The target is a NIPSNAP domain-containing protein from Gammaproteobacteria.

Target sequence: MKQLRIYTLKDKNTAETYFHHHWPKHLISLPKFGIFINNVYLGTDDQASQVIAIVTLPDGCDPHALNQEYMRSEEFKADMEGFDISGIIRVEEISLETTLF

Starting nanobody, numbered sequentially along the chain: QVQLVESGGGSVQAGGSLRLSCAASGNIDTILLVGWFRQAPGKEREGVAALFIPLDKTYYADSVKGRFTVSLDNAKNTVYLQMNSLKPEDTALYYCAADDDFRLIPLLSTETYNYWGQGTQVTVSA

In silico complex, binder last:
């Protein structure tokens, strides 16, 4: 099932760091948990402090439980090495029913 | 379900020290974040310290930085708040809080935390 994830960072520099240095690591680690990454975007203008991802979760999964499993993993620990987690001030998750196209 | 029980509150003179404990029980393996909050009479509850468990990283309010230290004893499932160089302004009811959800609102915000203890009183006299 598809999910839109919006990460709001404390400022533009933090968003650029998360997007350029940490998200590439997630591209390798998340598939190990059955999470496919459709795309990841860095916001611009008024949204320059946001990173936006579209992911596909395994059918029938509990998204909350899957996220907890990932966040307690060695993969997450390695992905986030050197990043100040207090720089992530909000994570929004929007479940997506279907696409128009 | 997670249950949190604070202890270690009491009365102390300014300049003194206290250590608060927060014993966690229940489905504690799901906990990602533990925080300490305080509320003085007539004031809003404010964040004091947080521990982000996956990365073993601590965060502090400016008013307590350098004086307070949060730590975790995994064997006892207990989080501690060591409070040194206490001031009368530190007088408050202190709460332990925990979060198992991936909604990372500011780490010292009450909105970030799903589970709360009953509180333990700390009184610092001049």
């Amino acid at each position: 099932m598809k999910q839109l994830r919006i990460y709001t960072l404390k400022d533009k520099n933090t968003a650029e760091t998360y997007f350029h240095h940490h998200w590439p690591k997630h591209l390798i680690s998340l598939p190990k948990f059955g999470i496919f990454i459709n795309n990841v975007y860095l916001g611009t203008d008024d949204q320059a402090s946001q990173v936006i991802a579209i992911v596909t979760l395994p059918d029938g999964c509990d998204p909350h439980a899957l996220n907890q499993e990932y966040m307690r993993s060695e993969e997450f620990k390695a992905d986030m090495e050197g990043f100040d987690i207090s720089g992530i001030i909000r994570v929004e998750e929007i479940s997506l029913e279907t696409t128009l196209f | 379900q997670v249950q949190l029980v604070e202890s270690g509150g009491g009365s102390v003179q300014a300049g003194g020290s206290l250590r608060l404990s927060c014993a966690a029980s229940g489905n504690i393996d799901t906990i990602l974040l533990v925080g300490w909050f305080r509320q003085a009479p007539g004031k809003e509850r404010e964040g004091v310290a947080a521990l982000f468990i996956p990365l073993d990283k601590t965060y502090y309010a400016d008013s307590v930085k350098g004086r307070f230290t949060v730590s975790l004893d995994n064997a006892k499932n207990t989080v501690y708040l060591q409070m040194n160089s206490l001031k009368p302004e530190d007088t408050a009811l202190y709460y332990c809080a925990a979060d198992d959800d991936f909604r990372l609102i500011p780490l010292l915000s009450t909105e970030t935390y799903n589970y709360w203890g009953q509180g333990t009183q700390v009184t610092v006299s001049a």

Every structure and outcome here is a prediction, and nothing comes from a binding measurement.

## Round 1: L32Y and Y59E

We begin with L32Y in CDR1 and Y59E in CDR2. The binder's L32 rests against target M71 and R72, while its Y59 hydrogen-bonds to target D84 and covers I85 and S86.

The pair is predicted to diminish binding greatly, so the starting design remains the current lead. No reliable bound arrangement emerges, leaving us no contacts to interpret.

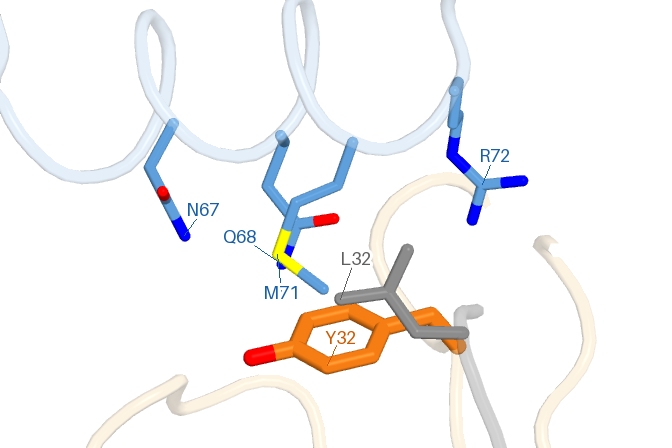
L32Y beside target N67, Q68, M71 and R72, with the old side chain gray, the new one orange and target residues blue. Here and below, any dashes link polar atoms that lie close in one sampled model; the text counts only contacts that most of the models share.

## Round 2: I53V and K57Q

Next come I53V and K57Q in CDR2. The isoleucine only grazes target R72, and the lysine has no steady partner.

This design is far superior by the score and becomes the current lead. Its V53 makes no lasting contact, but Q57 hydrogen-bonds to the target backbone at F83 and I85, and binder Y59 adds bonds to the backbone of I85 and S86. Glutamine's neutral amide probably suits this exposed backbone, though the swaps aren't tested separately.

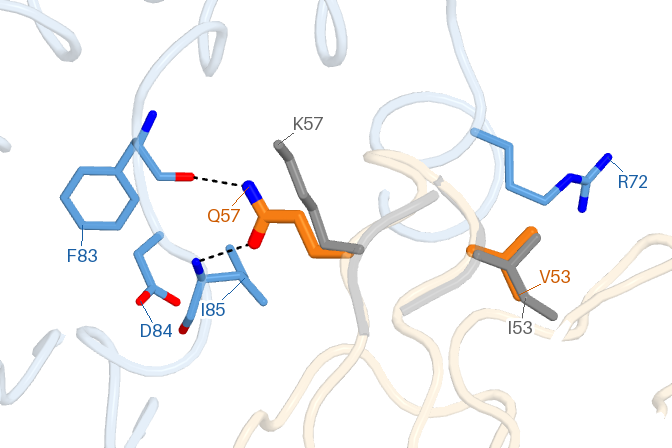
K57Q and I53V with target R72, F83, D84 and I85.

## Round 3: D100E and D101A

In CDR3 we try D100E and D101A. The first aspartate bonds through its backbone to target Q68, and the second leans on target H64.

The result is a poorer predicted binder, and we drop it. E100 keeps the backbone bond, but A101 merely brushes target M71, and binder T30 leaves Q68. Thinner contact with this helix may be the cost.

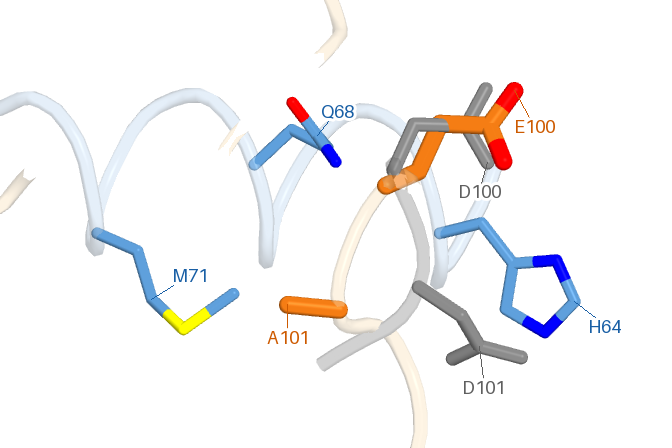
D100E and D101A near target H64, Q68 and M71.

## Round 4: P54R and Y59N

Now consider P54R with Y59N. The proline sits against target M71 and F76, and the tyrosine holds target D84 through S86.

These swaps are predicted to destabilize the complex severely. R54 lies against target R72 instead, N59 scarcely reaches S86, and several CDR1 contacts disappear. Arginine probably suits the nonpolar patch poorly, and asparagine seems too short to replace tyrosine.

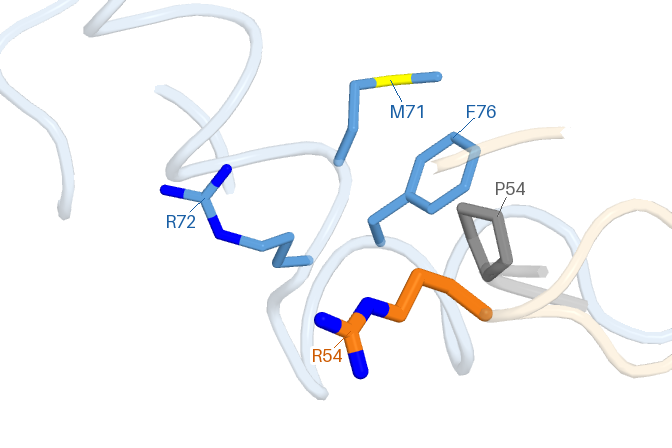
P54R with target M71, R72 and F76.

## Round 5: F52P and Y59G

F52P and Y59G replace two CDR2 rings. The phenylalanine touches target M71, F76 and I85, with the tyrosine alongside on D84 through S86.

By the score, the variant is far inferior. It cannot be placed confidently on the target, plausibly because so much contact surface is gone.

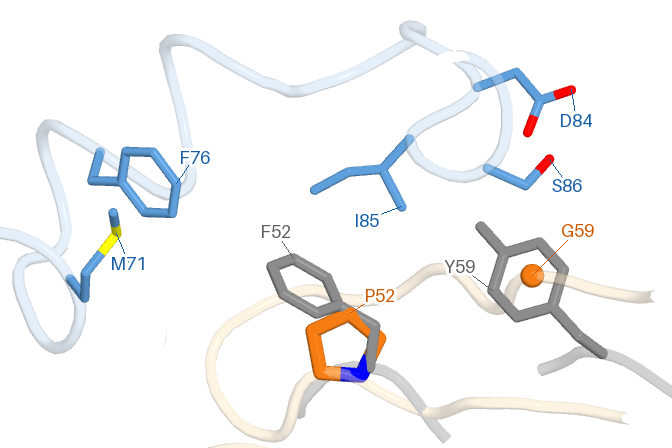
F52P and Y59G with target M71, F76 and D84 through S86.

## Round 6: F52V and Y59I

What about F52V and Y59I, which exchange the same rings, on the same target patch, for branched hydrophobic side chains?

We get a much poorer predicted binder, again without a dependable pose. Hydrophobicity alone seems insufficient for at least one of these positions.

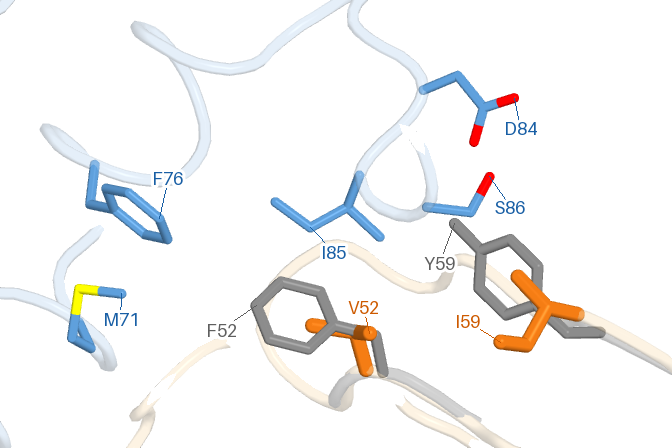
F52V and Y59I beside target M71, F76 and D84 through S86.

## Round 7: F52H and I105L

Here F52H alters the ring on target M71, F76 and I85, while I105L alters a CDR3 residue touching target I89.

Binding is predicted to diminish sharply. H52 retains only I85, and binder P54 loses target F76, although L105 reaches both I88 and I89. Suspicion falls on histidine, a smaller, more polar ring in a greasy patch.

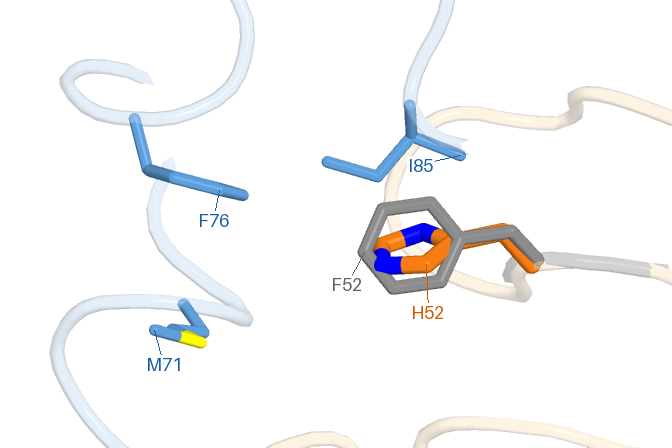
F52H with target M71, F76 and I85.

## Round 8: I105L and P106L

I105L returns, this time with P106L. The isoleucine rests on target I89, which the proline hardly touches.

The combination is predicted to boost binding, and it becomes the current lead. L105 meets target I88 and forms a backbone hydrogen bond with I89, while L106 settles against I89. Fuller hydrophobic cover of this strand likely helps, and F52H now looks the likelier cause of the previous loss.

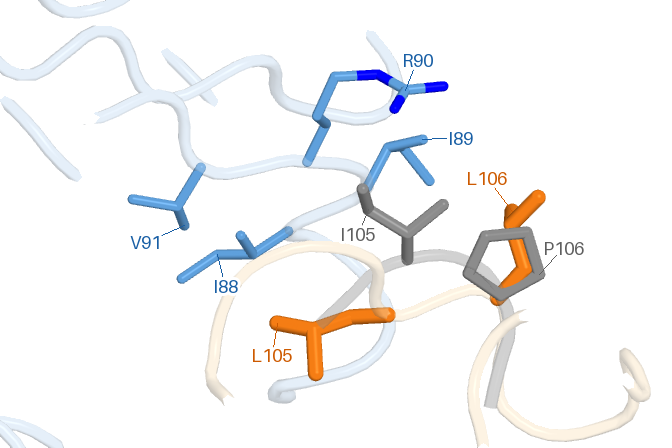
I105L and P106L along target I88 through V91.

## Round 9: L32I and P54A

L32I and P54A change two neighbors of target M71. The leucine also touches target R72, and the proline F76.

This version is inferior by the score. Both new side chains only skim the target, and binder F52 loses M71, suggesting that a snug fit here depends on side-chain shape.

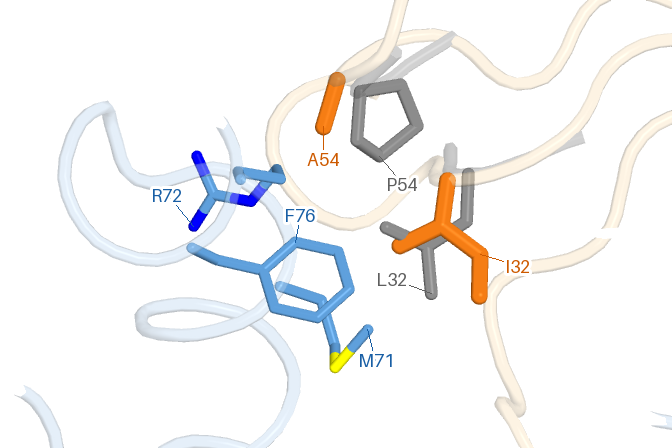
L32I and P54A near target M71, R72 and F76.

## Round 10: Q57Y and R103E

We turn to Q57Y and R103E. The glutamine bonds to the backbone of target F83 and I85, and the CDR3 arginine pairs backbone to backbone with target V91.

Together they are predicted to destabilize the complex greatly. E103 keeps its pairing. Y57 bonds to target D84 and S86, but glutamine's bonds vanish, and binder Y59 loses its bonds to D84 and I85. The new ring may disrupt that network, though the charge reversal could also matter.

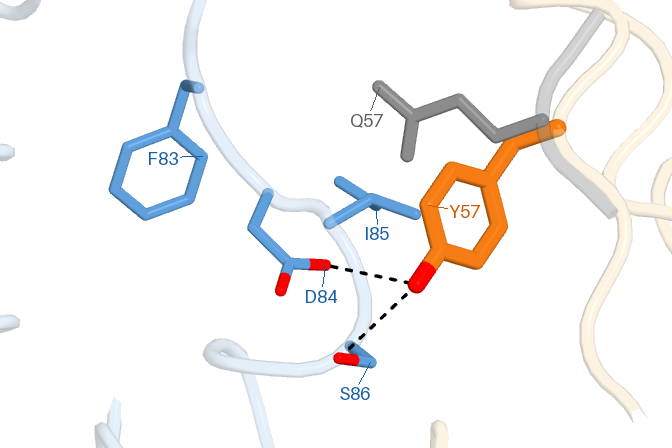
Q57Y beside target F83 through S86.

## Round 11: L32M, L55Y and L107H

Three leucines change in L32M, L55Y and L107H. On the target, the first touches M71 and R72, the second F76, K77, M80 and I85, and the third S86.

The outcome is a far poorer predicted binder. All three replacements still make contact, but Y55 now bonds to target F83's backbone, binder Q57 loses that bond, and binder P54 leaves F76. The bulkier tyrosine may be displacing its neighbors.

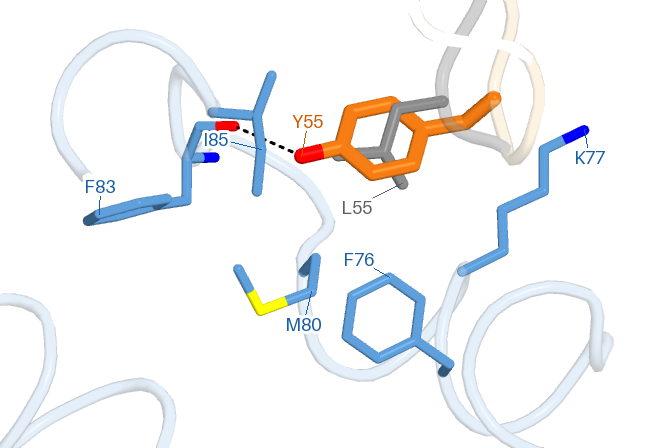
L55Y among target F76, K77, M80, F83 and I85.

## Round 12: T30S, L106I and L107M

T30S, L106I and L107M replace residues lying against target Q68, I89 and S86, respectively.

The trio is predicted to stabilize the complex, and we carry it forward as the current lead. S30 bonds through its backbone to Q68, I106 stays on I89, and M107 spans I85 and S86. Flexible methionine's reach and the new bond may outweigh two losses: binder Y59's bond to I85 and binder D101's contact with H64.

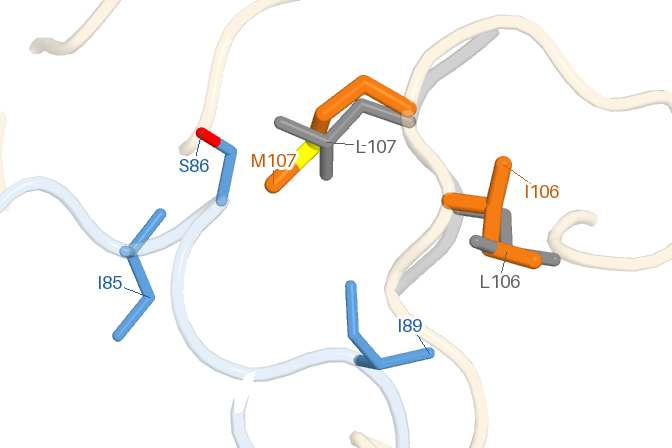
L106I and L107M with target I85, S86 and I89.

## Round 13: Q57N and I106W

Q57N shortens the amide that bonds to target F83 and I85, and I106W enlarges the side chain on target I89.

Against the current lead, this is far inferior by the score. W106 still touches I89, while N57 rests on I85 without either hydrogen bond. Asparagine probably falls short, although tryptophan's bulk may contribute.

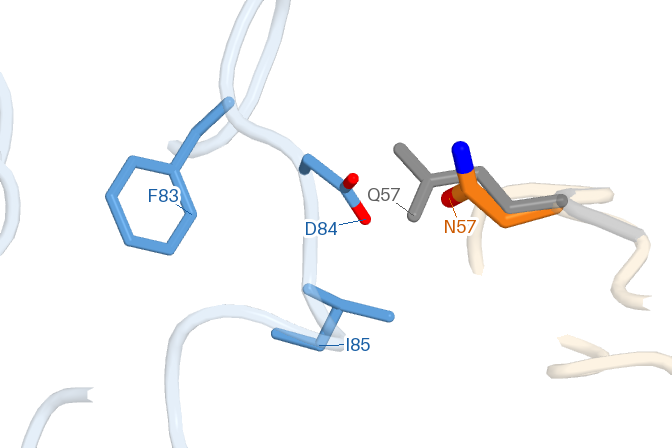
Q57N near target F83, D84 and I85.

## Round 14: F52L, R103G and M107Y

Take F52L, R103G and M107Y together. The phenylalanine contacts target M71, F76 and I85, the arginine pairs with V91's backbone, and the methionine covers I85 and S86.

They are predicted to diminish binding steeply. With no trustworthy complex to inspect, we can't assign blame, though the result fits the other replacements of binder F52.

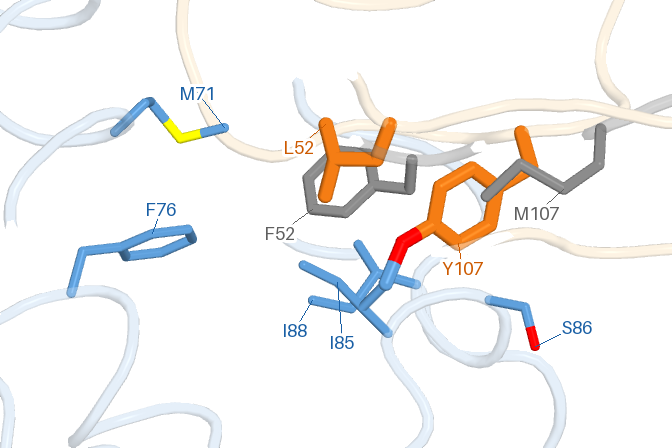
F52L and M107Y with target M71, F76, I85, S86 and I88.

## Round 15: L105I and M107F

L105I restores the original isoleucine, and M107F adds a ring. The leucine touches target I88 and bonds to I89's backbone, while the methionine lies across I85 and S86.

This makes a poorer predicted binder. Yet both positions keep their partners, and I105 adds packing against target I89 and R90, so the contacts don't readily explain it.

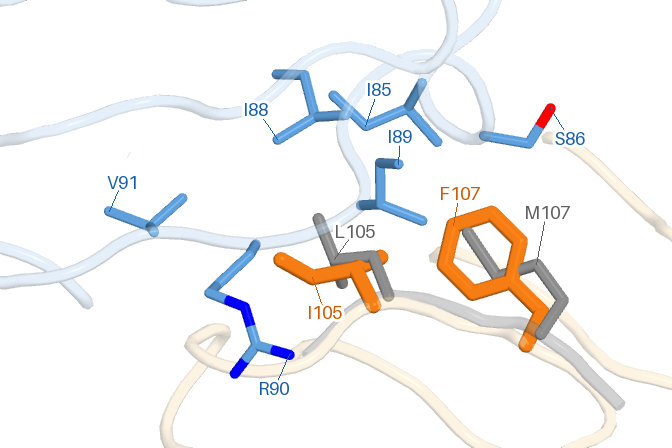
L105I and M107F beside target I85, S86 and I88 through V91.

## Round 16: D29L, Y59E and F102L

The swaps here are D29L, Y59E and F102L. The aspartate's backbone bonds to target R72, the tyrosine holds D84 through S86, and the CDR3 phenylalanine bridges M71, I85 and V91.

The set is predicted to destabilize the complex. L29 preserves the backbone bond, but E59 only brushes S86, L102 keeps just M71, and binder M107 loses I85 and S86. Removing two rings likely loosens the fit, and target D84 may repel glutamate.

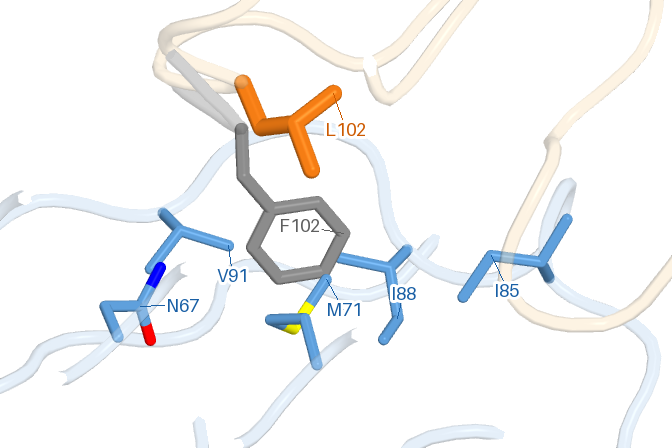
F102L among target N67, M71, I85, I88 and V91.

## What the predictions favor

The best design comes from round 12 and is a far better predicted binder than the start. It carries T30S, I53V, K57Q, I105L, P106I and L107M.

Final sequence: QVQLVESGGGSVQAGGSLRLSCAASGNIDSILLVGWFRQAPGKEREGVAALFVPLDQTYYADSVKGRFTVSLDNAKNTVYLQMNSLKPEDTALYYCAADDDFRLLIMLSTETYNYWGQGTQVTVSA

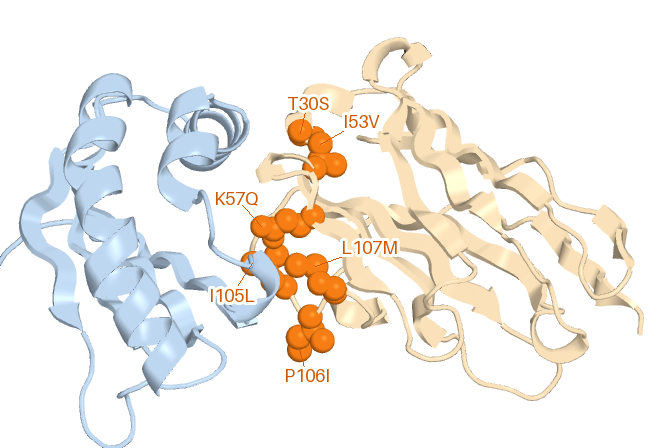
The whole final complex, target pale blue and binder pale orange, with side chains that differ from the start as orange spheres.

Because the swaps always come in groups, single-position preferences are inferences. Over the target's nonpolar patch of M71, F76, M80 and I85, the predictions favor phenylalanines at binder positions 52 and 102, surrounded by L32, P54 and L55. Along target F83 through S86, they favor the long amide of binder Q57 and the hydrogen-bonding ring of Y59.

In CDR3, they favor backbone pairing from positions 103 and 105 to target V91 and I89, with nonaromatic hydrophobic side chains at 105 through 107: leucine, isoleucine and methionine. Binder positions 29 through 31 and 100 hold target Q68 and R72 through backbone bonds.

The changes to avoid, by these predictions, are replacing binder F52 or Y59, shortening Q57, trading P54 for alanine or arginine, and adding aromatic bulk at 55, 57, 106 or 107.